Side-chain replacements in a minibinder against a Flavobacteriales Orf3-like protein

The target was a plasmid pRiA4b Orf3-like domain-containing protein from Flavobacteriales.

Target sequence: MEKAFKFRVLIDTAEKQDVFRDIELKNNNSFLDLHNQIQEAFGFDNSEMASFYLSNEDWERGEEIALMDMGAGKQGPSRLMEDTAIHDIVEDQKQKILYVFDFLRMWTFFVEVAEIRDAEKNEEFPKISLSYGEAPDQNSKTAEDLFGTMNAYPDDDDSEKSDFDEPFEEEL

Starting binder sequence: NLLEELIEIARMFFRFFRHKYRFHKAKGEEYEEIRKDAEEESEDADPFEFLEEWYRIQANKFRNKRNLWRRILRALLRLR

Structure prediction before any mutation:
């Protein structure tokens, strides 16, 4: 039986809305297939550069799986999407991966492996099995969305209370 | 003067990360309530459980950054 993988993909909208899609692929599909399905699931036009980054439980960037080799310094990219099968990377449910599209707008997606199961006979892949929320327009991201508003200091008329409600942070 | 400028910068970052922490913490609490309501109604709670956890992780990240800039700000104020 071939394995099927469900990826839950949450797009970062700079705190505007909560949007995610579930995308299902087979074990021998590539990260290029996942890239294409993310683009389709969010209605993006697949016109820009992209990379995946393997991640940890805190969503920190790790090893890159790039759409293309942008130039081979002495330490060229470790992996390309078209050459990397899902089963070479994904081992467990809850595994976390980052996806970044459009290096000028920096659309960031949080990818979690939601399910690993046996594929049914003659089941068709890839597929989008869940859509939560309305996807943003890919051209709608602004400099303010990237850097936040820096036009004024945040107002904090109750900051005194918040500062004193928490003890010293030993749980960090 | 340079010290006053550093104090202003640290105060700005502290207030920024405190806002981010408060926002993400509130969103996590919102989805916690929605998840509990869905469970009580025997509805699919999985989307809300996912969002609840995601916001909790983000809130913890911003809390750590807020605490860092609070320490920096307090240290600079002692030099004044």
């Amino acid at each position: 039986m071939e394995k099927a993988f469900k990826f839950r993909v949450l797009i970062d909208t700079a705190e505007k809305q909560d949007v995610f899609r579930d995308i299902e692929l087979k074990n021998n599909n590539s990260f290029l297939d996942l890239h294409n399905q993310i683009q389709e699931a969010f209605g993006f036009d697949n016109s820009e550069m992209a990379s995946f980054y393997l991640s940890n439980e805190d969503w920190e960037r790790g090893e890159e799986i790039a759409l293309m080799d942008m130039g081979a310094g002495k330490q060229g990219p470790s992996r390309l999407m078209e050459d990397t099968a899902i089963h070479d990377i994904v081992e467990d449910q809850k595994q976390k991966i980052l996806y970044v599209f459009d290096f000028l707008r920096m659309w960031t997606f949080f990818v979690e492996v939601a399910e690993i199961r046996d594929a049914e006979k003659n089941e068709e892949f890839p597929k989008i099995s869940l859509s939560y929320g309305e996807a943003p327009d890919q051209n709608s991201k602004t400099a303010e969305d990237l850097f936040g508003t820096m036009n004024a200091y945040p107002d904090d008329d109750d900051s005194e209370k918040s500062d004193f409600d928490e003890p010293f942070e030993e749980e960090l | 003067n340079l010290l006053e400028e550093l104090i202003e910068i640290a105060r700005m970052f502290f207030r920024f990360f405190r806002h981010k922490y408060r926002f993400h913490k509130a969103k996590g609490e919102e989805y916690e309530e929605i998840r509990k309501d869905a469970e009580e109604e025997s509805e699919d709670a999985d989307p809300f459980e996912f969002l609840e956890e995601w916001y909790r992780i983000q809130a913890n990240k911003f809390r750590n950054k807020r605490n860092l800039w609070r320490r920096i700000l307090r240290a600079l104020l002692r030099l004044r």

Nothing was measured in the laboratory, and every structure and outcome described here is a computational prediction.

Trial 1 made the binder replacements M12Q, F14Y and N64T, which left the modelled interaction about as strong as before. The hydroxyl of Y14 allowed a hydrogen bond to target D163, which F14 had only grazed. However, Q12 gave up most of the packing of M12 against target M150, and binder R22 lost its salt bridge to target D156. Position 64 made no steady contact in either form. Gains and losses may have cancelled, and the starting sequence remained the working design.

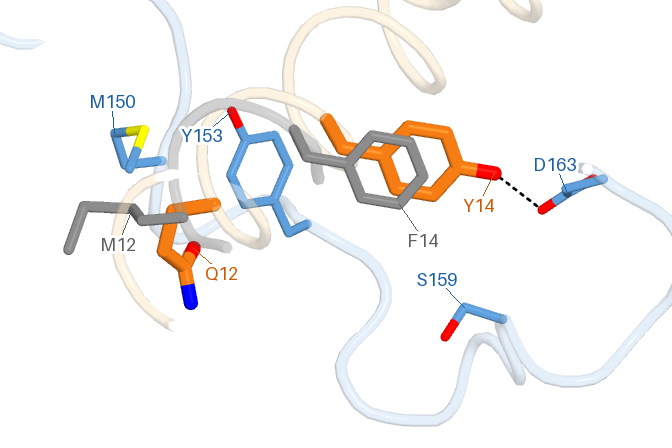
F14Y and M12Q near target M150, Y153, S159 and D163, with old side chains in gray, new ones in orange and target residues in blue. Each close-up shows one of several predicted models, with close polar atoms joined by dashes; the discussion ignores those that don't recur across predictions.

Trial 2 combined M12Y with K27A, and the modelled interaction became much weaker. In the binder's first helix, M12 had rested on target M150 and K27 had formed a salt bridge with target D18. The variant could not be placed on the target with confidence, so the bulkier ring and the lost charge both remained possible causes. The pair was discarded.

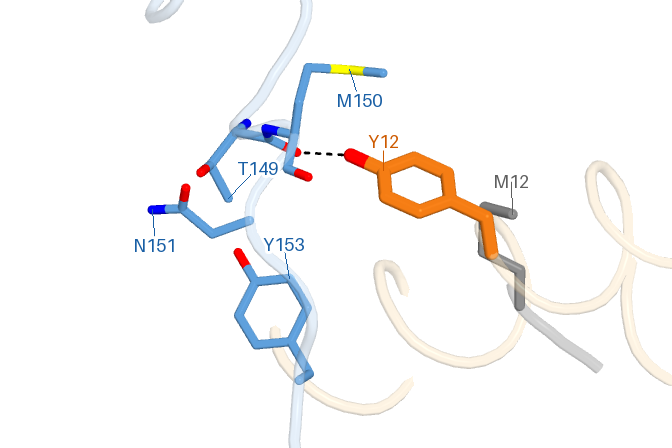
M12Y with target T149, M150, N151 and Y153.

In trial 3, F23E and R66L made little difference to the predicted strength. Binder F23 had packed against target E15 and binder R66 had paired with target E166, and neither new side chain kept a steady contact. The binder shifted, bringing its K27 into a hydrogen bond with the backbone of target K16 and its L51 against target L10, which may have offset these and other losses. The working design was unchanged.

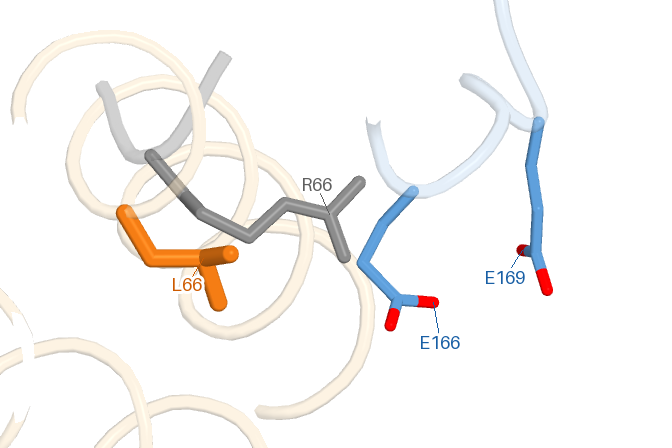
R66L with target E166 and E169.

R18K, tested alone in trial 4, also left the modelled interaction essentially level. Binder R18 had formed salt bridges with target D156 and D163, whereas the lysine, despite its equal charge, only brushed D156. These bridges to the target's acidic tail therefore seemed to contribute little. The replacement was not kept.

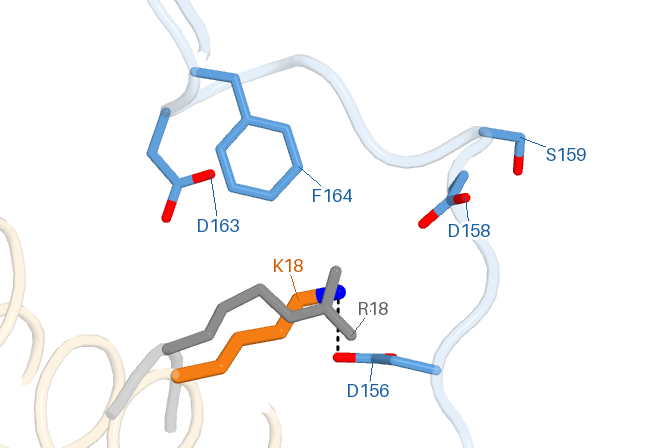
R18K with target D156, D158, S159, D163 and F164.

With R22E and Y55H in trial 5, the modelled interaction got stronger. Reversing the charge at binder position 22 removed the salt bridge to target D156. In the second helix, H55 preserved the hydrogen bond that Y55 had made to target D18, though with less packing. The binder moved, and its H19 gained packing and a hydrogen bond at target E15, while its R18 and K27 lost bridges to target D163 and D18, respectively. The new seating may explain the gain, but neither replacement could be credited separately. Both entered the working design.

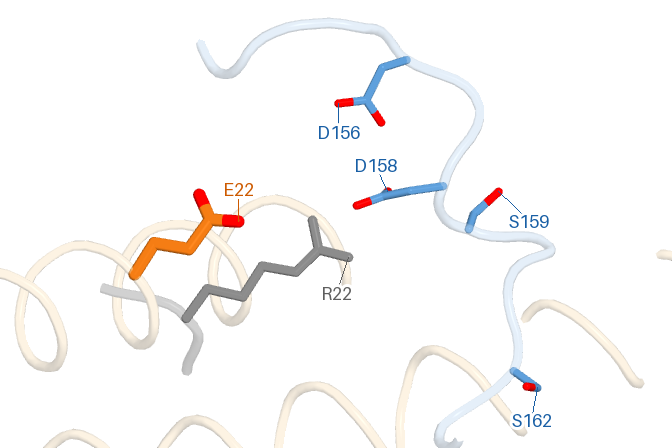
R22E with target D156, D158, S159 and S162.

Trial 6 introduced F16A alone and strengthened the modelled interaction further. Binder F16 had lain against target M150 and Y153, and alanine kept only the contact with Y153. The pose shifted, and binder K20 lost its salt bridge to target E15. These losses did not explain the improvement, although the rigid ring may have hindered the fit against this target loop. A16 was carried forward.

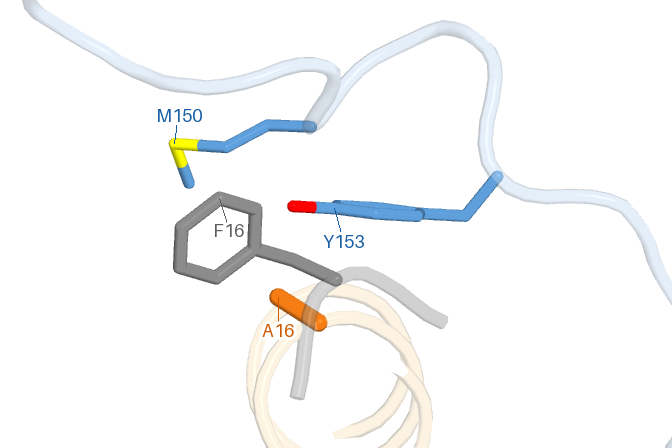
F16A with target M150 and Y153.

The modelled interaction weakened sharply with F50D and N67S in trial 7. Binder F50 had packed against R8 and F20 on the target's strands, whereas binder N67 had made no steady contact. No reliable binding arrangement emerged for the variant. Placing a short, charged side chain on a largely nonpolar patch was the likelier cause, though F50D was not tested alone. Neither replacement was retained.

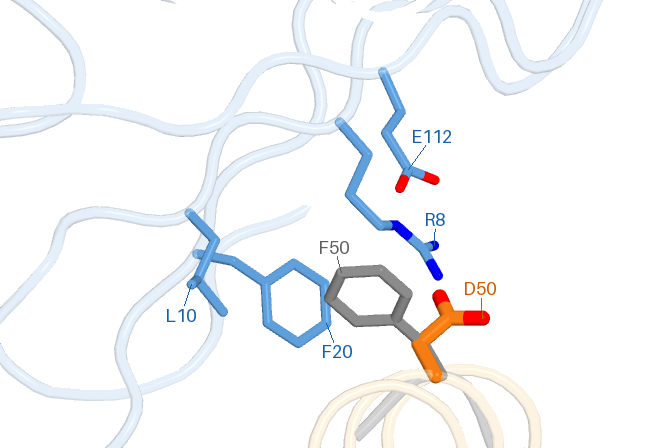
F50D with target R8, L10, F20 and E112, the variant being overlaid on the earlier design's pose.

Trial 8 tested M12Q by itself, and the predicted strength hardly moved. In the working design, binder M12 now only skimmed target N151, and Q12 was similarly marginal against target M150. With so little contact, exchanging a nonpolar side chain for a neutral polar one of similar length apparently mattered little. M12 stayed.

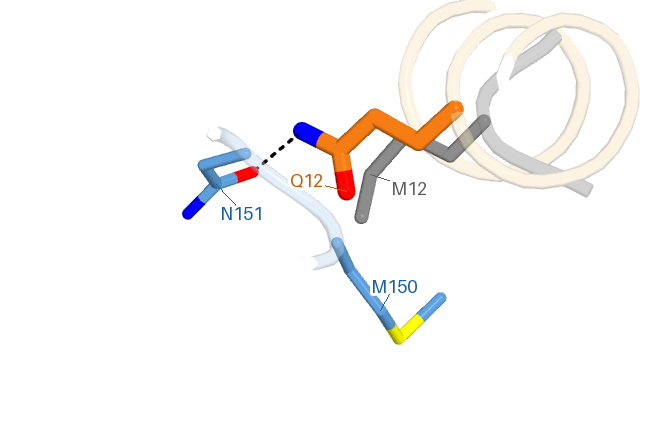
M12Q with target M150 and N151.

Trial 9 paired F23K with H55N and gave a much weaker modelled interaction. Binder K23 only grazed target T13, A14 and E15, where F23 had packed on E15. Binder N55 still hydrogen-bonded to target D18 but lacked the packing that H55 had by then acquired. As the pose shifted, binder H19 lost its hydrogen bond to target E15, and the restored bridge from binder K27 to target D18 did not compensate. Because losing F23 had been tolerated in trial 3, the loss of the ring at position 55 was a plausible cause, but the lysine could not be excluded. The variant was dropped.

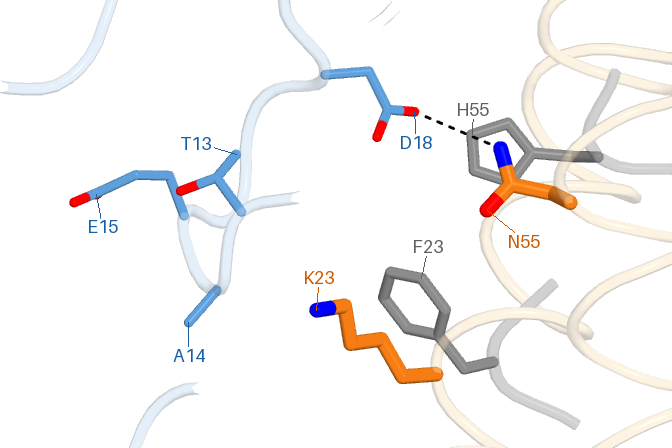
F23K and H55N with target T13, A14, E15 and D18.

In trial 10, M12Q, A16M and L51V together made the modelled interaction stronger. Binder Q12 now packed on target M150, and the flexible M16 lay against target Y153, as A16 had. Binder L51 had reached target D18, F20 and Y132, while the shorter V51 packed only on F20. The binder settled differently, restoring the salt bridges from its K20 and K27 to target E15 and D18, respectively, although its D46 lost a bridge to target R8. M12Q alone had been neutral, which pointed to the other replacements or to the combination. All three joined the working design.

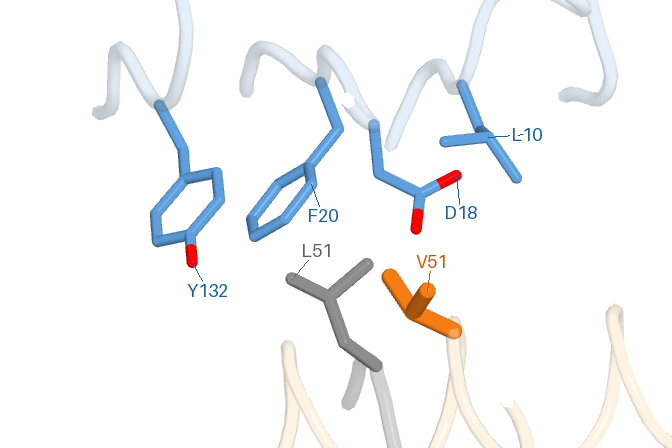
L51V with target L10, D18, F20 and Y132.

Trial 11 brought in Y21W, V51E and R66T, and the predicted strength fell steeply. Binder Y21 had been at the fringe of target E166, R66 had formed a salt bridge with that residue, and V51 had rested on target F20. The binder adopted a different pose in which none of the new side chains made steady contact. Since R66 had been dispensable in trial 3, a carboxylate facing target F20 and close to the acidic D18 was the leading suspect. The replacements were rejected.

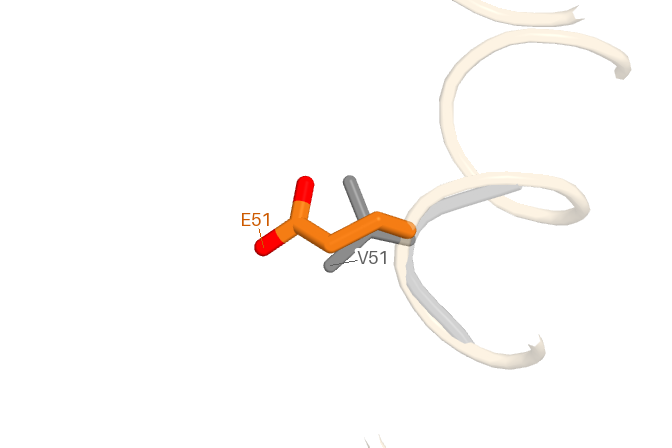
V51E, with the previous binder overlaid on the new pose and no target residue near enough to be drawn.

V51T alone, in trial 12, made the modelled interaction far weaker. Binder V51 had packed on target F20, but T51 made only glancing contact with target L10, D18 and F20. Threonine has nearly the shape of valine, with a hydroxyl in place of one methyl group, so the result suggested that this site needed a nonpolar side chain. That reading also fitted leucine and glutamate at this position. V51 was kept.

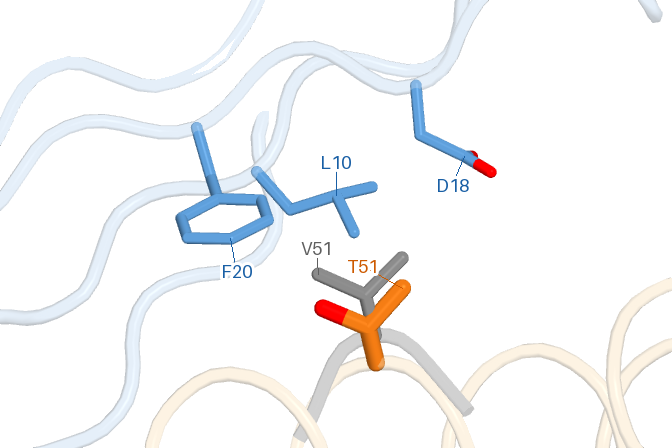
V51T with target L10, D18 and F20.

Trial 13 combined Q12E, H19S and W54Y, and a large drop in the modelled interaction followed. Binder E12 lost the contact with target M150, and S19 kept neither the hydrogen bond to target E15 nor the packing on target Y153. Binder W54 had spanned target L10, D12, W59 and F110. The smaller Y54 still packed on L10 and F110 and hydrogen-bonded to D12, but no longer lay against W59. The pose shifted and the first helix lost further contacts, so no single cause could be assigned. The working design stood.

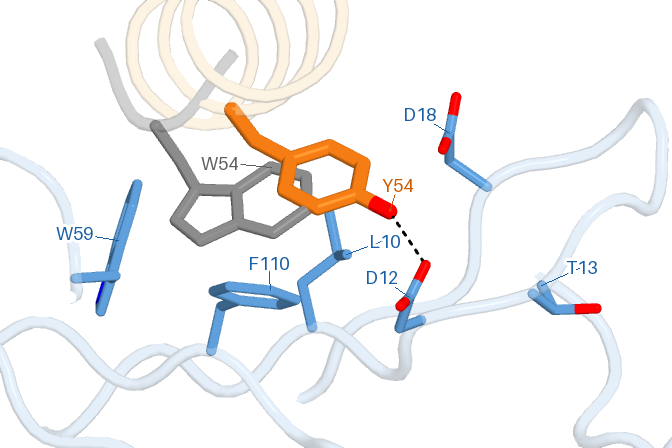
W54Y with target L10, D12, T13, D18, W59 and F110.

F23W in trial 14 produced no appreciable change in the modelled interaction. Binder W23 packed on target E15 just as F23 had, and the larger ring found no additional partner. It was not adopted.

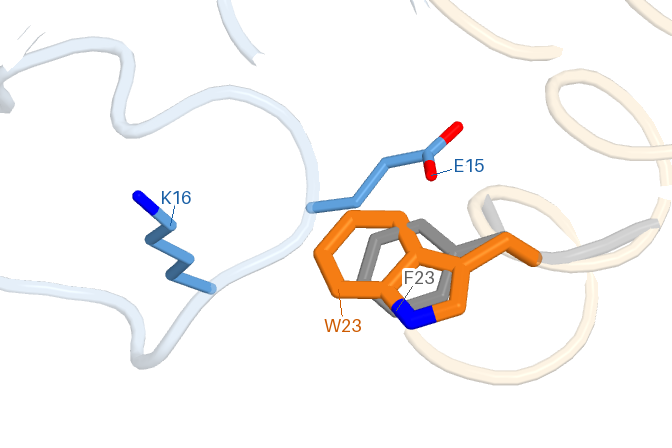
F23W with target E15 and K16.

Trial 15 made H19F and F48N, which greatly weakened the modelled interaction. Binder H19 had hydrogen-bonded to target E15 and packed on target Y153, while binder F48 had covered target F20 and Y132. Phenylalanine cannot supply that hydrogen bond, and asparagine offers little surface to aromatic partners. Either could have mattered, but the variant's position was too uncertain to assign new contacts, and it was set aside.

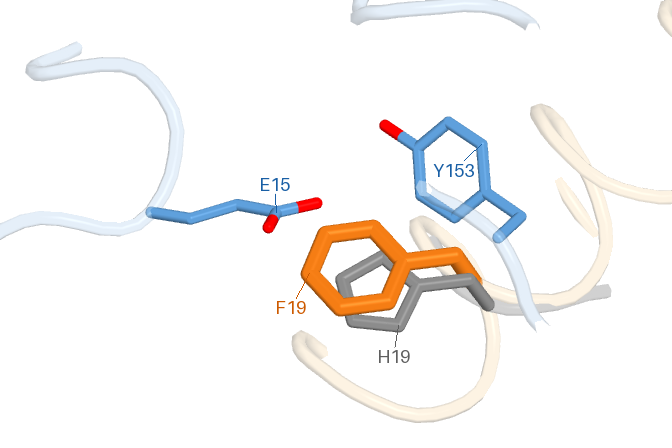
H19F with target E15 and Y153, the variant being overlaid on the earlier design's pose.

The best design was therefore the one from trial 10, which differed from the start by M12Q, F16M, R22E, L51V and Y55H. Its interface was predicted with confidence, and its modelled interaction was much stronger than that of the starting binder.

Final binder sequence: NLLEELIEIARQFFRMFRHKYEFHKAKGEEYEEIRKDAEEESEDADPFEFVEEWHRIQANKFRNKRNLWRRILRALLRLR

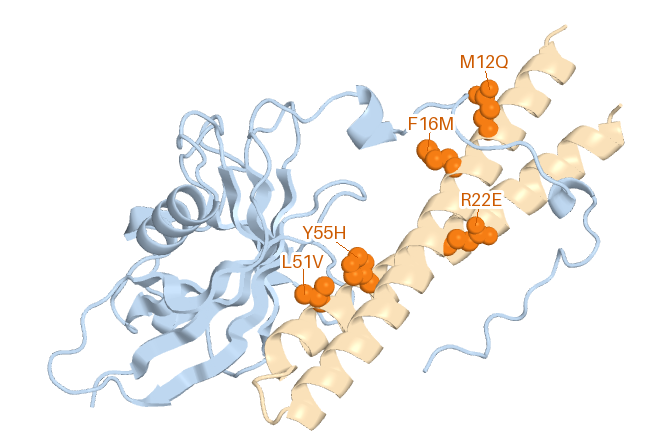
The final complex, with the target in pale blue, the binder in pale orange and the side chains that differ from the start as orange spheres.

Overall, the predictions favored a nonpolar face on the binder's second helix, with P47, F48, F50, V51 and W54 covering the target surface around R8, L10, F20, W59, F110 and Y132. The clearest requirement was a nonpolar side chain at binder position 51, where even threonine was costly. Evidence for large aromatic residues at 48, 50 and 54 came only from combined replacements. Beside this patch, the favored designs offered hydrogen bonds and positive charge to the target's acidic loop, with binder H19 and K20 meeting E15, and binder K27, Y31 and H55 meeting D18. Near target M150 and Y153, the predictions preferred alanine at binder position 16, or methionine in combination, to phenylalanine, and accepted methionine or glutamine at 12. Salt bridges from binder positions 18, 22 and 66 to the target's acidic tail appeared expendable, and enlarging F23 brought no benefit. The changes to avoid were polar or charged residues on the nonpolar face and, less certainly, the loss of histidine at 19 or of a hydrogen-bonding ring at 55.